Target, the ligand-binding domain-containing AsnC/Lrp transcription regulator from unclassified Candidatus Altiarchaeales (possibly one domain of it): MCGINNAYVLVKTSGSAAIDVLDKIRKMEGVKEASGVYGNYDIVVRVESEDVADMVIRKIRTLKGIVDTNTLIVAF

Starting minibinder, 90 residues: SEEEEIRRIIDRVEEIVRRRPRLRGYLRDVDILRRNIKLLRLTPLPLVDEKGRTVEAVVIEPKDKSYRGVIPNILMLPNGVVKGYNVDAQ

In silico complex, binder last:
Amino acid sequence: MCGINNAYVLVKTSGSAAIDVLDKIRKMEGVKEASGVYGNYDIVVRVESEDVADMVIRKIRTLKGIVDTNTLIVAF
Amino acid sequence: SEEEEIRRIIDRVEEIVRRRPRLRGYLRDVDILRRNIKLLRLTPLPLVDEKGRTVEAVVIEPKDKSYRGVIPNILMLPNGVVKGYNVDAQ
Repeated sequence: MCGINNAYVLVKTSGSAAIDVLDKIRKMEGVKEASGVYGNYDIVVRVESEDVADMVIRKIRTLKGIVDTNTLIVAF
Repeated sequence: SEEEEIRRIIDRVEEIVRRRPRLRGYLRDVDILRRNIKLLRLTPLPLVDEKGRTVEAVVIEPKDKSYRGVIPNILMLPNGVVKGYNVDAQ
């Protein structure tokens, strides 16, 4: 069975959008943790999904206020 | 220095990869990281584990985002190593 993948999605938001984006992300199916962070990214998300790429492209990146995402699929 | 810390992490990844025959394909990624070490930066990332506790992770990533998909990213957790792929557009 192609199993469920674990991934971290690092999110950069525009201006003051981080809180609104975080609230919407936390409600998504497959999101296991989501937190505000500082530095080069504004939000980090841990996801479990059979298709992480689809989740990122169609559900996360379509949220208003997201400038960039970087997805790190757990490999070992 | 930042470069020395990055090199130590790359060395740890290589050790892990060499010990597990199933992971030998990742030696190419290790070589790419080592050859391009001056293009990398180390970014602290406070993650939250499944019990709500903050875990201090680090991301090794290219300084220039145009190298995503060419130079691998590494997320180092206290309990493991994560290799990243940019699924958004390269």

The site consisted of target strands bearing Y8, L10, V44 and L72, bordered by polar D68 and N70 and by loop residues including V37, Y41 and F76. All structures and binding outcomes here were computed, and none was tested by experiment.

## Step 1: R41S, P46M, E61W, K65N

Binder R41 grazed target N40, P46 rested on target V37 and Y38, E61 hydrogen-bonded to target Y41, and K65 formed a salt bridge with target D68. Replacing all four was predicted to impair binding. No reliable pose emerged; lost polar pairings may have contributed, but no substitution could be singled out.

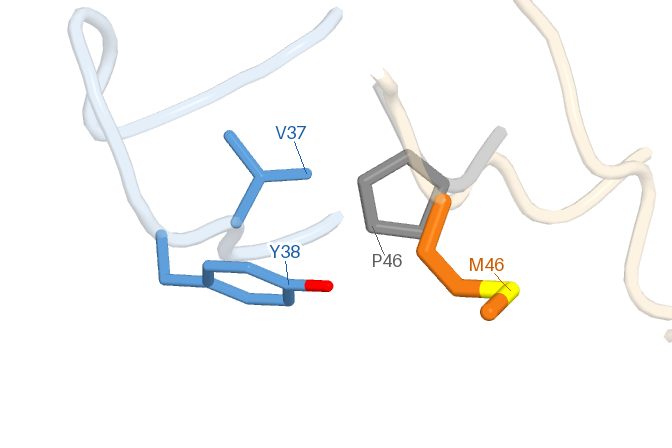
P46M overlaid on the earlier pose near target V37 and Y38, with the old side chain gray, the new one orange and target residues blue. In every panel, a dashed line is a polar contact in that particular model; some don't hold up in repeat predictions, and the text doesn't count them.

## Step 2: K83L

Binder K83, on the fourth strand, lightly touched target I73 and A75. The predicted effect of leucine was negative. The variant could not be placed confidently, which such marginal contacts did not explain.

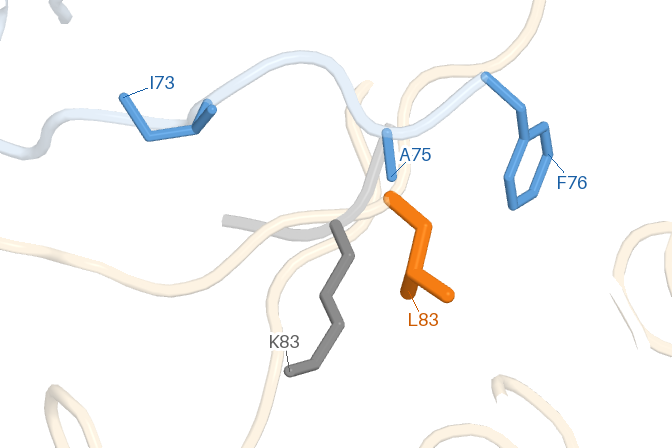
K83L beside target I73, A75 and F76.

## Step 3: L77F

Binder L77, on the third strand, had no persistent target contact. Phenylalanine was predicted to be tolerated, without a clear gain, and was not kept. It packed against target Y8 while binder L47 lost that contact, suggesting an even trade.

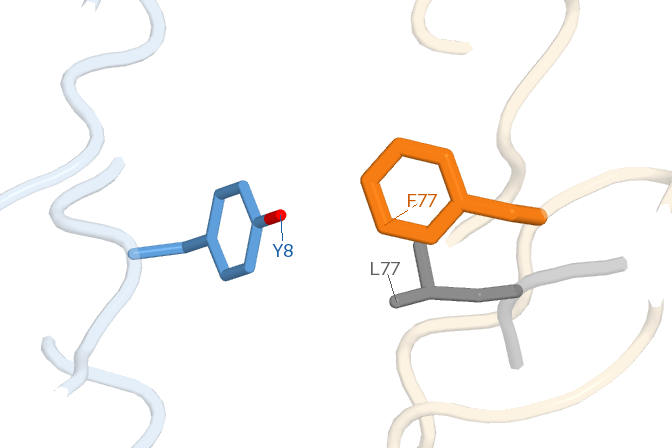
L77F beside target Y8.

## Step 4: G80A

Binder G80, on the fourth strand, also lacked a stable target contact. Alanine was predicted to diminish binding sharply, and no dependable pose was found. The binder's fold may have needed glycine's small size or backbone freedom.

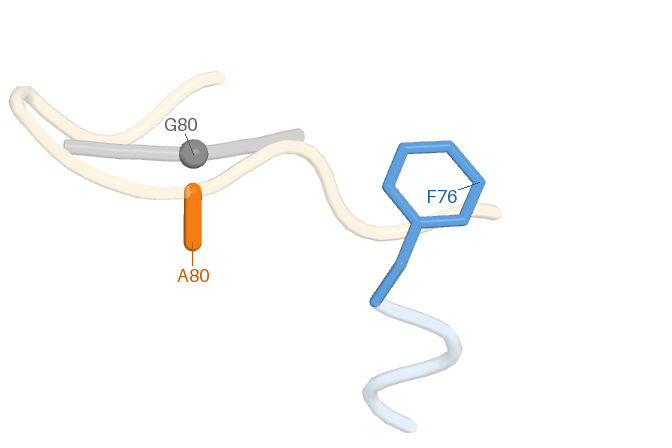
G80A with target F76.

## Step 5: P46E, E50K, T54R, N73Q

Binder P46 lay against target V37 and Y38, E50 skimmed target E33, T54 had no regular partner, and N73 rested on target L72. The set was predicted to improve binding, and this design replaced the start as the incumbent.

Q73 kept the packing and added a hydrogen bond to target N70, plausibly through its longer reach. K50 may have relieved repulsion from target E33. E46 only brushed target G36 to Y38, R54 stayed unengaged, and some packing against target Y8, L10 and L72 was lost. Credit belonged to the set as a whole.

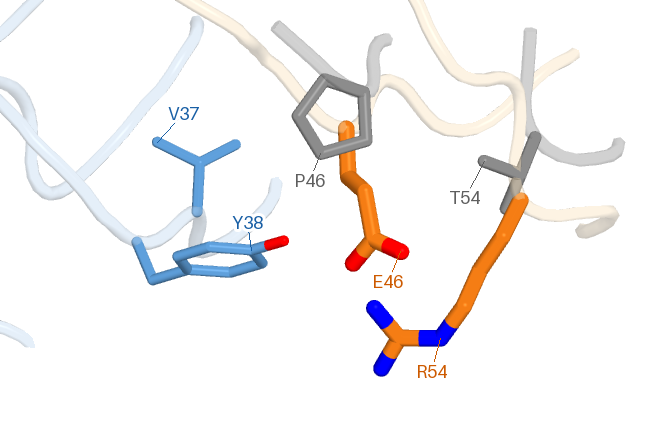
P46E and T54R with target V37 and Y38.

## Step 6: Q73H

Binder Q73 hydrogen-bonded to target N70 and leaned on target L72. Histidine was predicted to be damaging. It preserved both interactions, while binder V59 gained packing on target L72 and binder N86 a hydrogen bond to target N70, so the contacts did not account for the decline.

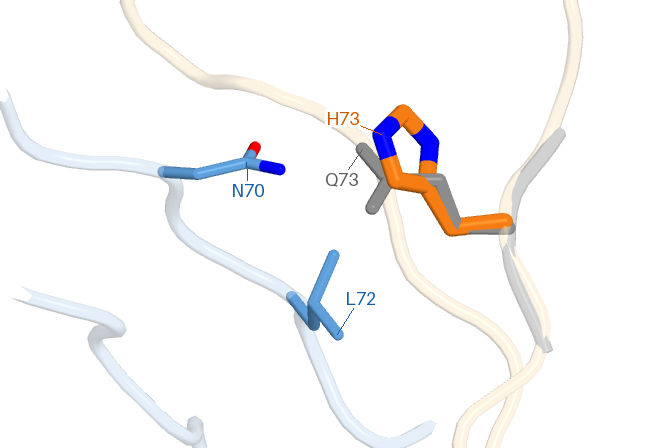
Q73H beside target N70 and L72.

## Step 7: Y26L, T43N, R68Y, Y85V

Binder Y26 covered target A75 and F76, T43 met target N40 and Y41, and Y85 lay on target I73. Binder R68 salt-bridged to target D68, hydrogen-bonded to target Y41 and the T69 backbone, and packed against target N70. The predicted effect was strongly negative, with no credible pose. Losing the arginine network was one plausible cause among several.

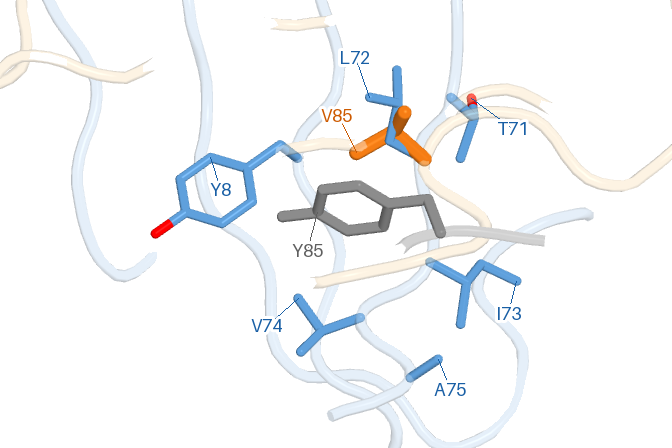
Y85V overlaid on the earlier pose near target Y8 and T71 to A75.

## Step 8: Y26M

Binder Y26, on the second helix, sat against target A75 and F76. Methionine alone was predicted to impair binding severely. It held no lasting contact, and binder V17 lost target F76, while packing around target Y8 and L10 was rearranged. The tyrosine probably helped shape a pocket for target F76 that a flexible chain could not maintain.

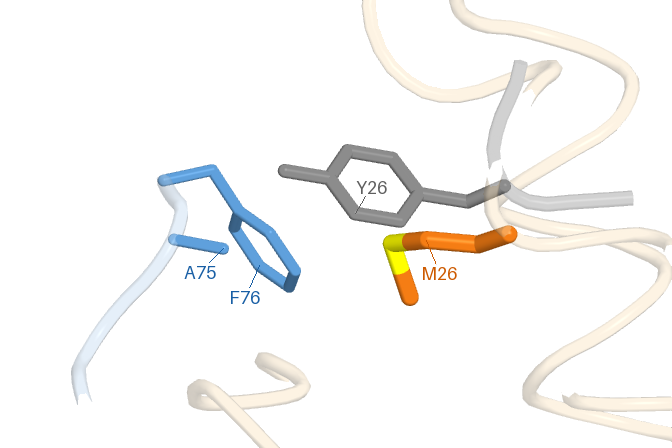
Y26M beside target A75 and F76.

## Step 9: E46M, K65I, G84Y, Y85F

Binder E46, K65 and G84 made glancing contacts with target G36 to Y38, D68 and I73, respectively, and Y85 packed against target I73. The combination was predicted to diminish binding. Yet Y84 formed backbone hydrogen bonds with target A75 and F76, and F85 spread across target Y8 and L72 to V74, while M46 and I65 remained peripheral. These richer contacts left the loss unexplained.

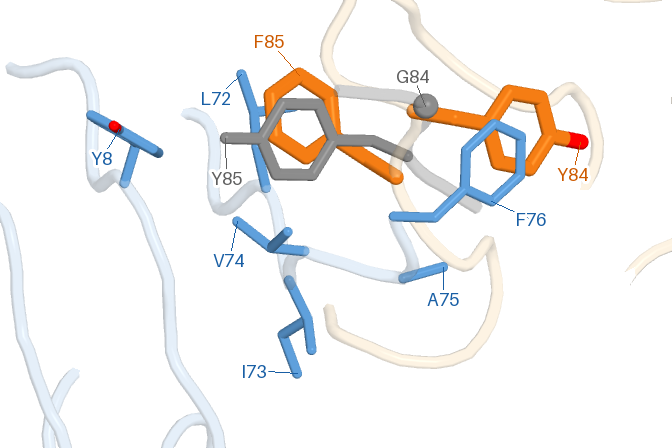
Y85F and G84Y with target Y8 and L72 to F76.

## Step 10: L45I, E46D, R68K, V82I

Binder L45 rested on target V44, and R68 held its network around target D68. Binder E46 and V82 skimmed target G36 to Y38 and F76, respectively. These conservative substitutions were predicted to be highly damaging, and the complex could not be modelled reliably. Lysine retained the charge but lacked arginine's branched hydrogen-bonding group, a possible cause that was not isolated.

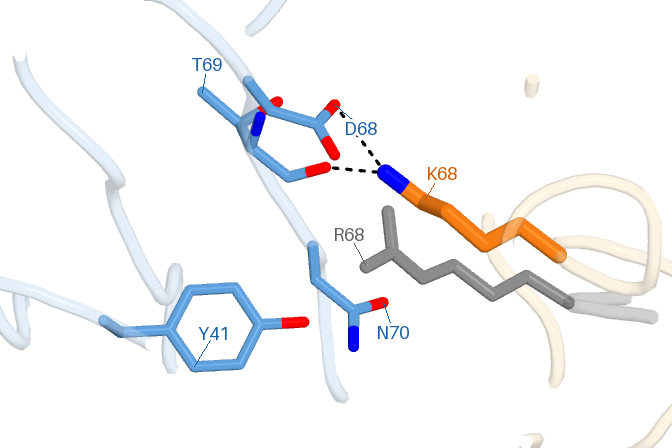
R68K beside target Y41, D68, T69 and N70.

## Step 11: L47A, E61W, L75I, K83R

Binder L47 contacted target V44, E61 hydrogen-bonded to target Y41 and N70, L75 lay on target Y8, and K83 grazed target V74 and F76. Predicted binding fell steeply, leaving no trustworthy pose. Reduced packing or lost hydrogen bonds could have been responsible. As in step 1, E61W was not tested alone.

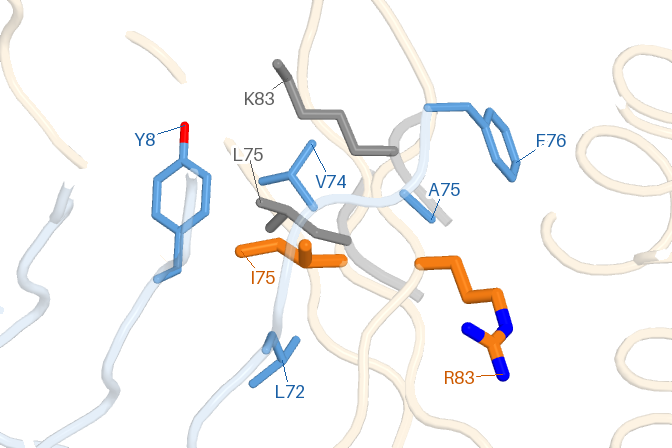
K83R and L75I overlaid on the earlier pose near target Y8, L72 and V74 to F76.

## Step 12: I6K, K50E, L75F, Y85R

Binder I6 had no consistent target contact, K50 brushed target E33, and L75 and Y85 packed against target Y8 and I73, respectively. The set was predicted to impair binding greatly, and its placement was uncertain. Renewed repulsion from target E33, crowding at target Y8 or charges in nonpolar surroundings were all possible reasons.

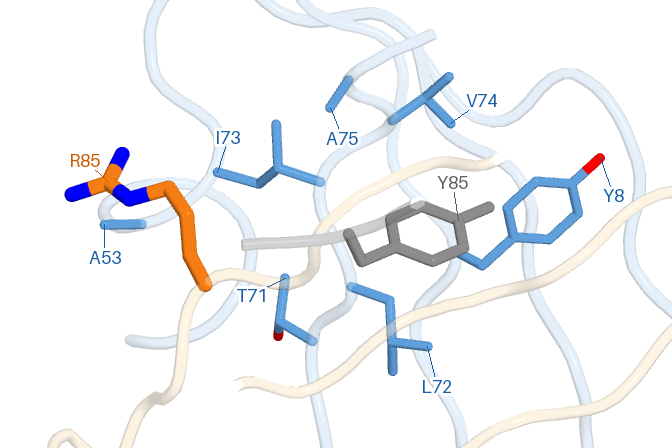
Y85R overlaid on the earlier pose near target Y8 and T71 to A75.

## Step 13: R68H

From a loop, binder R68 engaged target Y41, D68, T69 and N70. The predicted effect of histidine was strongly negative, and no convincing pose remained. Shorter and mostly uncharged, histidine probably could not span those partners or sustain the salt bridge.

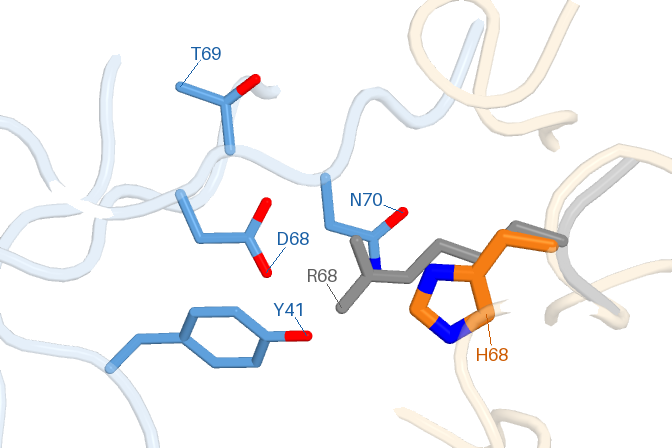
R68H beside target Y41, D68, T69 and N70.

## Step 14: V13L, Y26F, V48T, L75K

Binder V13 and V48 lightly touched target F76 and S35, respectively, while Y26 covered target A75 and F76 and L75 met target Y8. Together the substitutions were predicted to be very damaging. Without a reliable pose, the effect of a charge beside target Y8 could not be distinguished from that of the lost Y26 hydroxyl or the other changes.

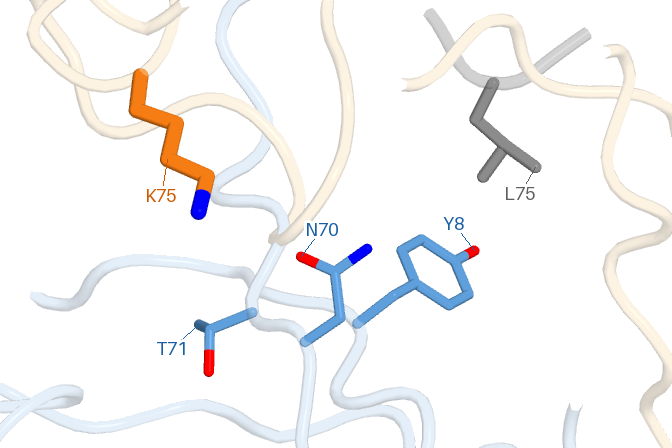
L75K overlaid on the earlier pose near target Y8, N70 and T71.

## Step 15: L47Y

Binder L47, on the first strand, packed against target V44. Tyrosine was predicted to boost binding greatly, and the variant became the incumbent. Y47 reached across target S35, V37 and V44, and binder L45 gained packing on target L10, V37 and Y41. The broad ring likely filled this patch better and helped seat the strand.

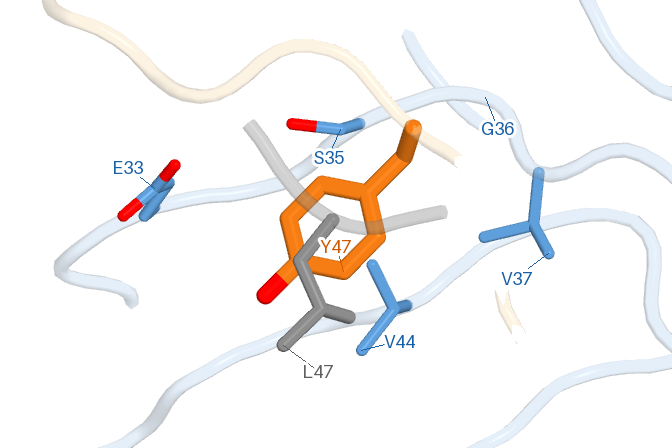
L47Y, with the old binder overlaid on the new pose, near target S35, V37 and V44.

## Step 16: Y47A

Binder Y47 spanned target S35, V37 and V44. Alanine was predicted to diminish binding sharply, so tyrosine stayed. A47 only grazed target G36 and V37, binder L45 lost target V37, and binder V48 lost its backbone hydrogen bond to target S35. Separating binder D49 from like-charged target E33 did not compensate. The order of tyrosine, leucine, then alanine suggested that surface coverage mattered here.

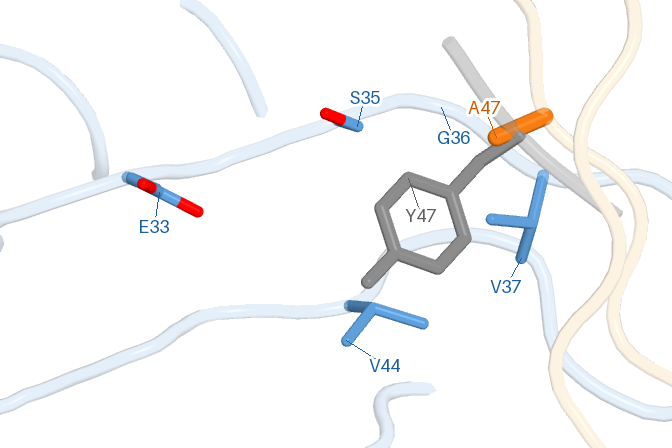
Y47A beside target S35, G36, V37 and V44.

## The resulting design

The best design came from step 15 and carried P46E, L47Y, E50K, T54R and N73Q. It had a confidently modelled interface and was predicted to bind far better than the start.

Final sequence: SEEEEIRRIIDRVEEIVRRRPRLRGYLRDVDILRRNIKLLRLTPLEYVDKKGRRVEAVVIEPKDKSYRGVIPQILMLPNGVVKGYNVDAQ

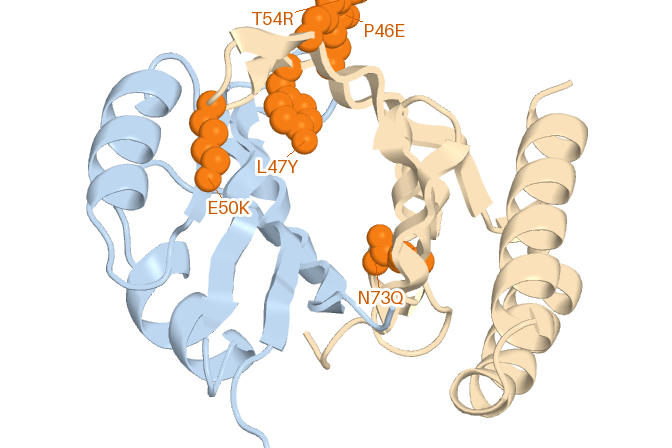
The final complex, with the target pale blue, the binder pale orange and side chains differing from the start as orange spheres.

The predictions most clearly favored three binder side chains: a broad aromatic, Y47, over target S35, V37 and V44; R68 within the polar cluster around target D68; and Y26 against target F76, alongside binder I16, V17 and L23. Glutamine at binder position 73, beside target N70, was preferred to histidine. Nonpolar binder L45, V59 and L75 covered target L10 and Y8, and binder E61 hydrogen-bonded to target Y41 and N70, although none was tested alone.

The predictions argued against shrinking binder Y47, replacing R68 or Y26, and making G80A or K83L despite their limited contact with the target. Extra aromatic contacts were not enough in themselves: the favored place for an added ring was binder position 47.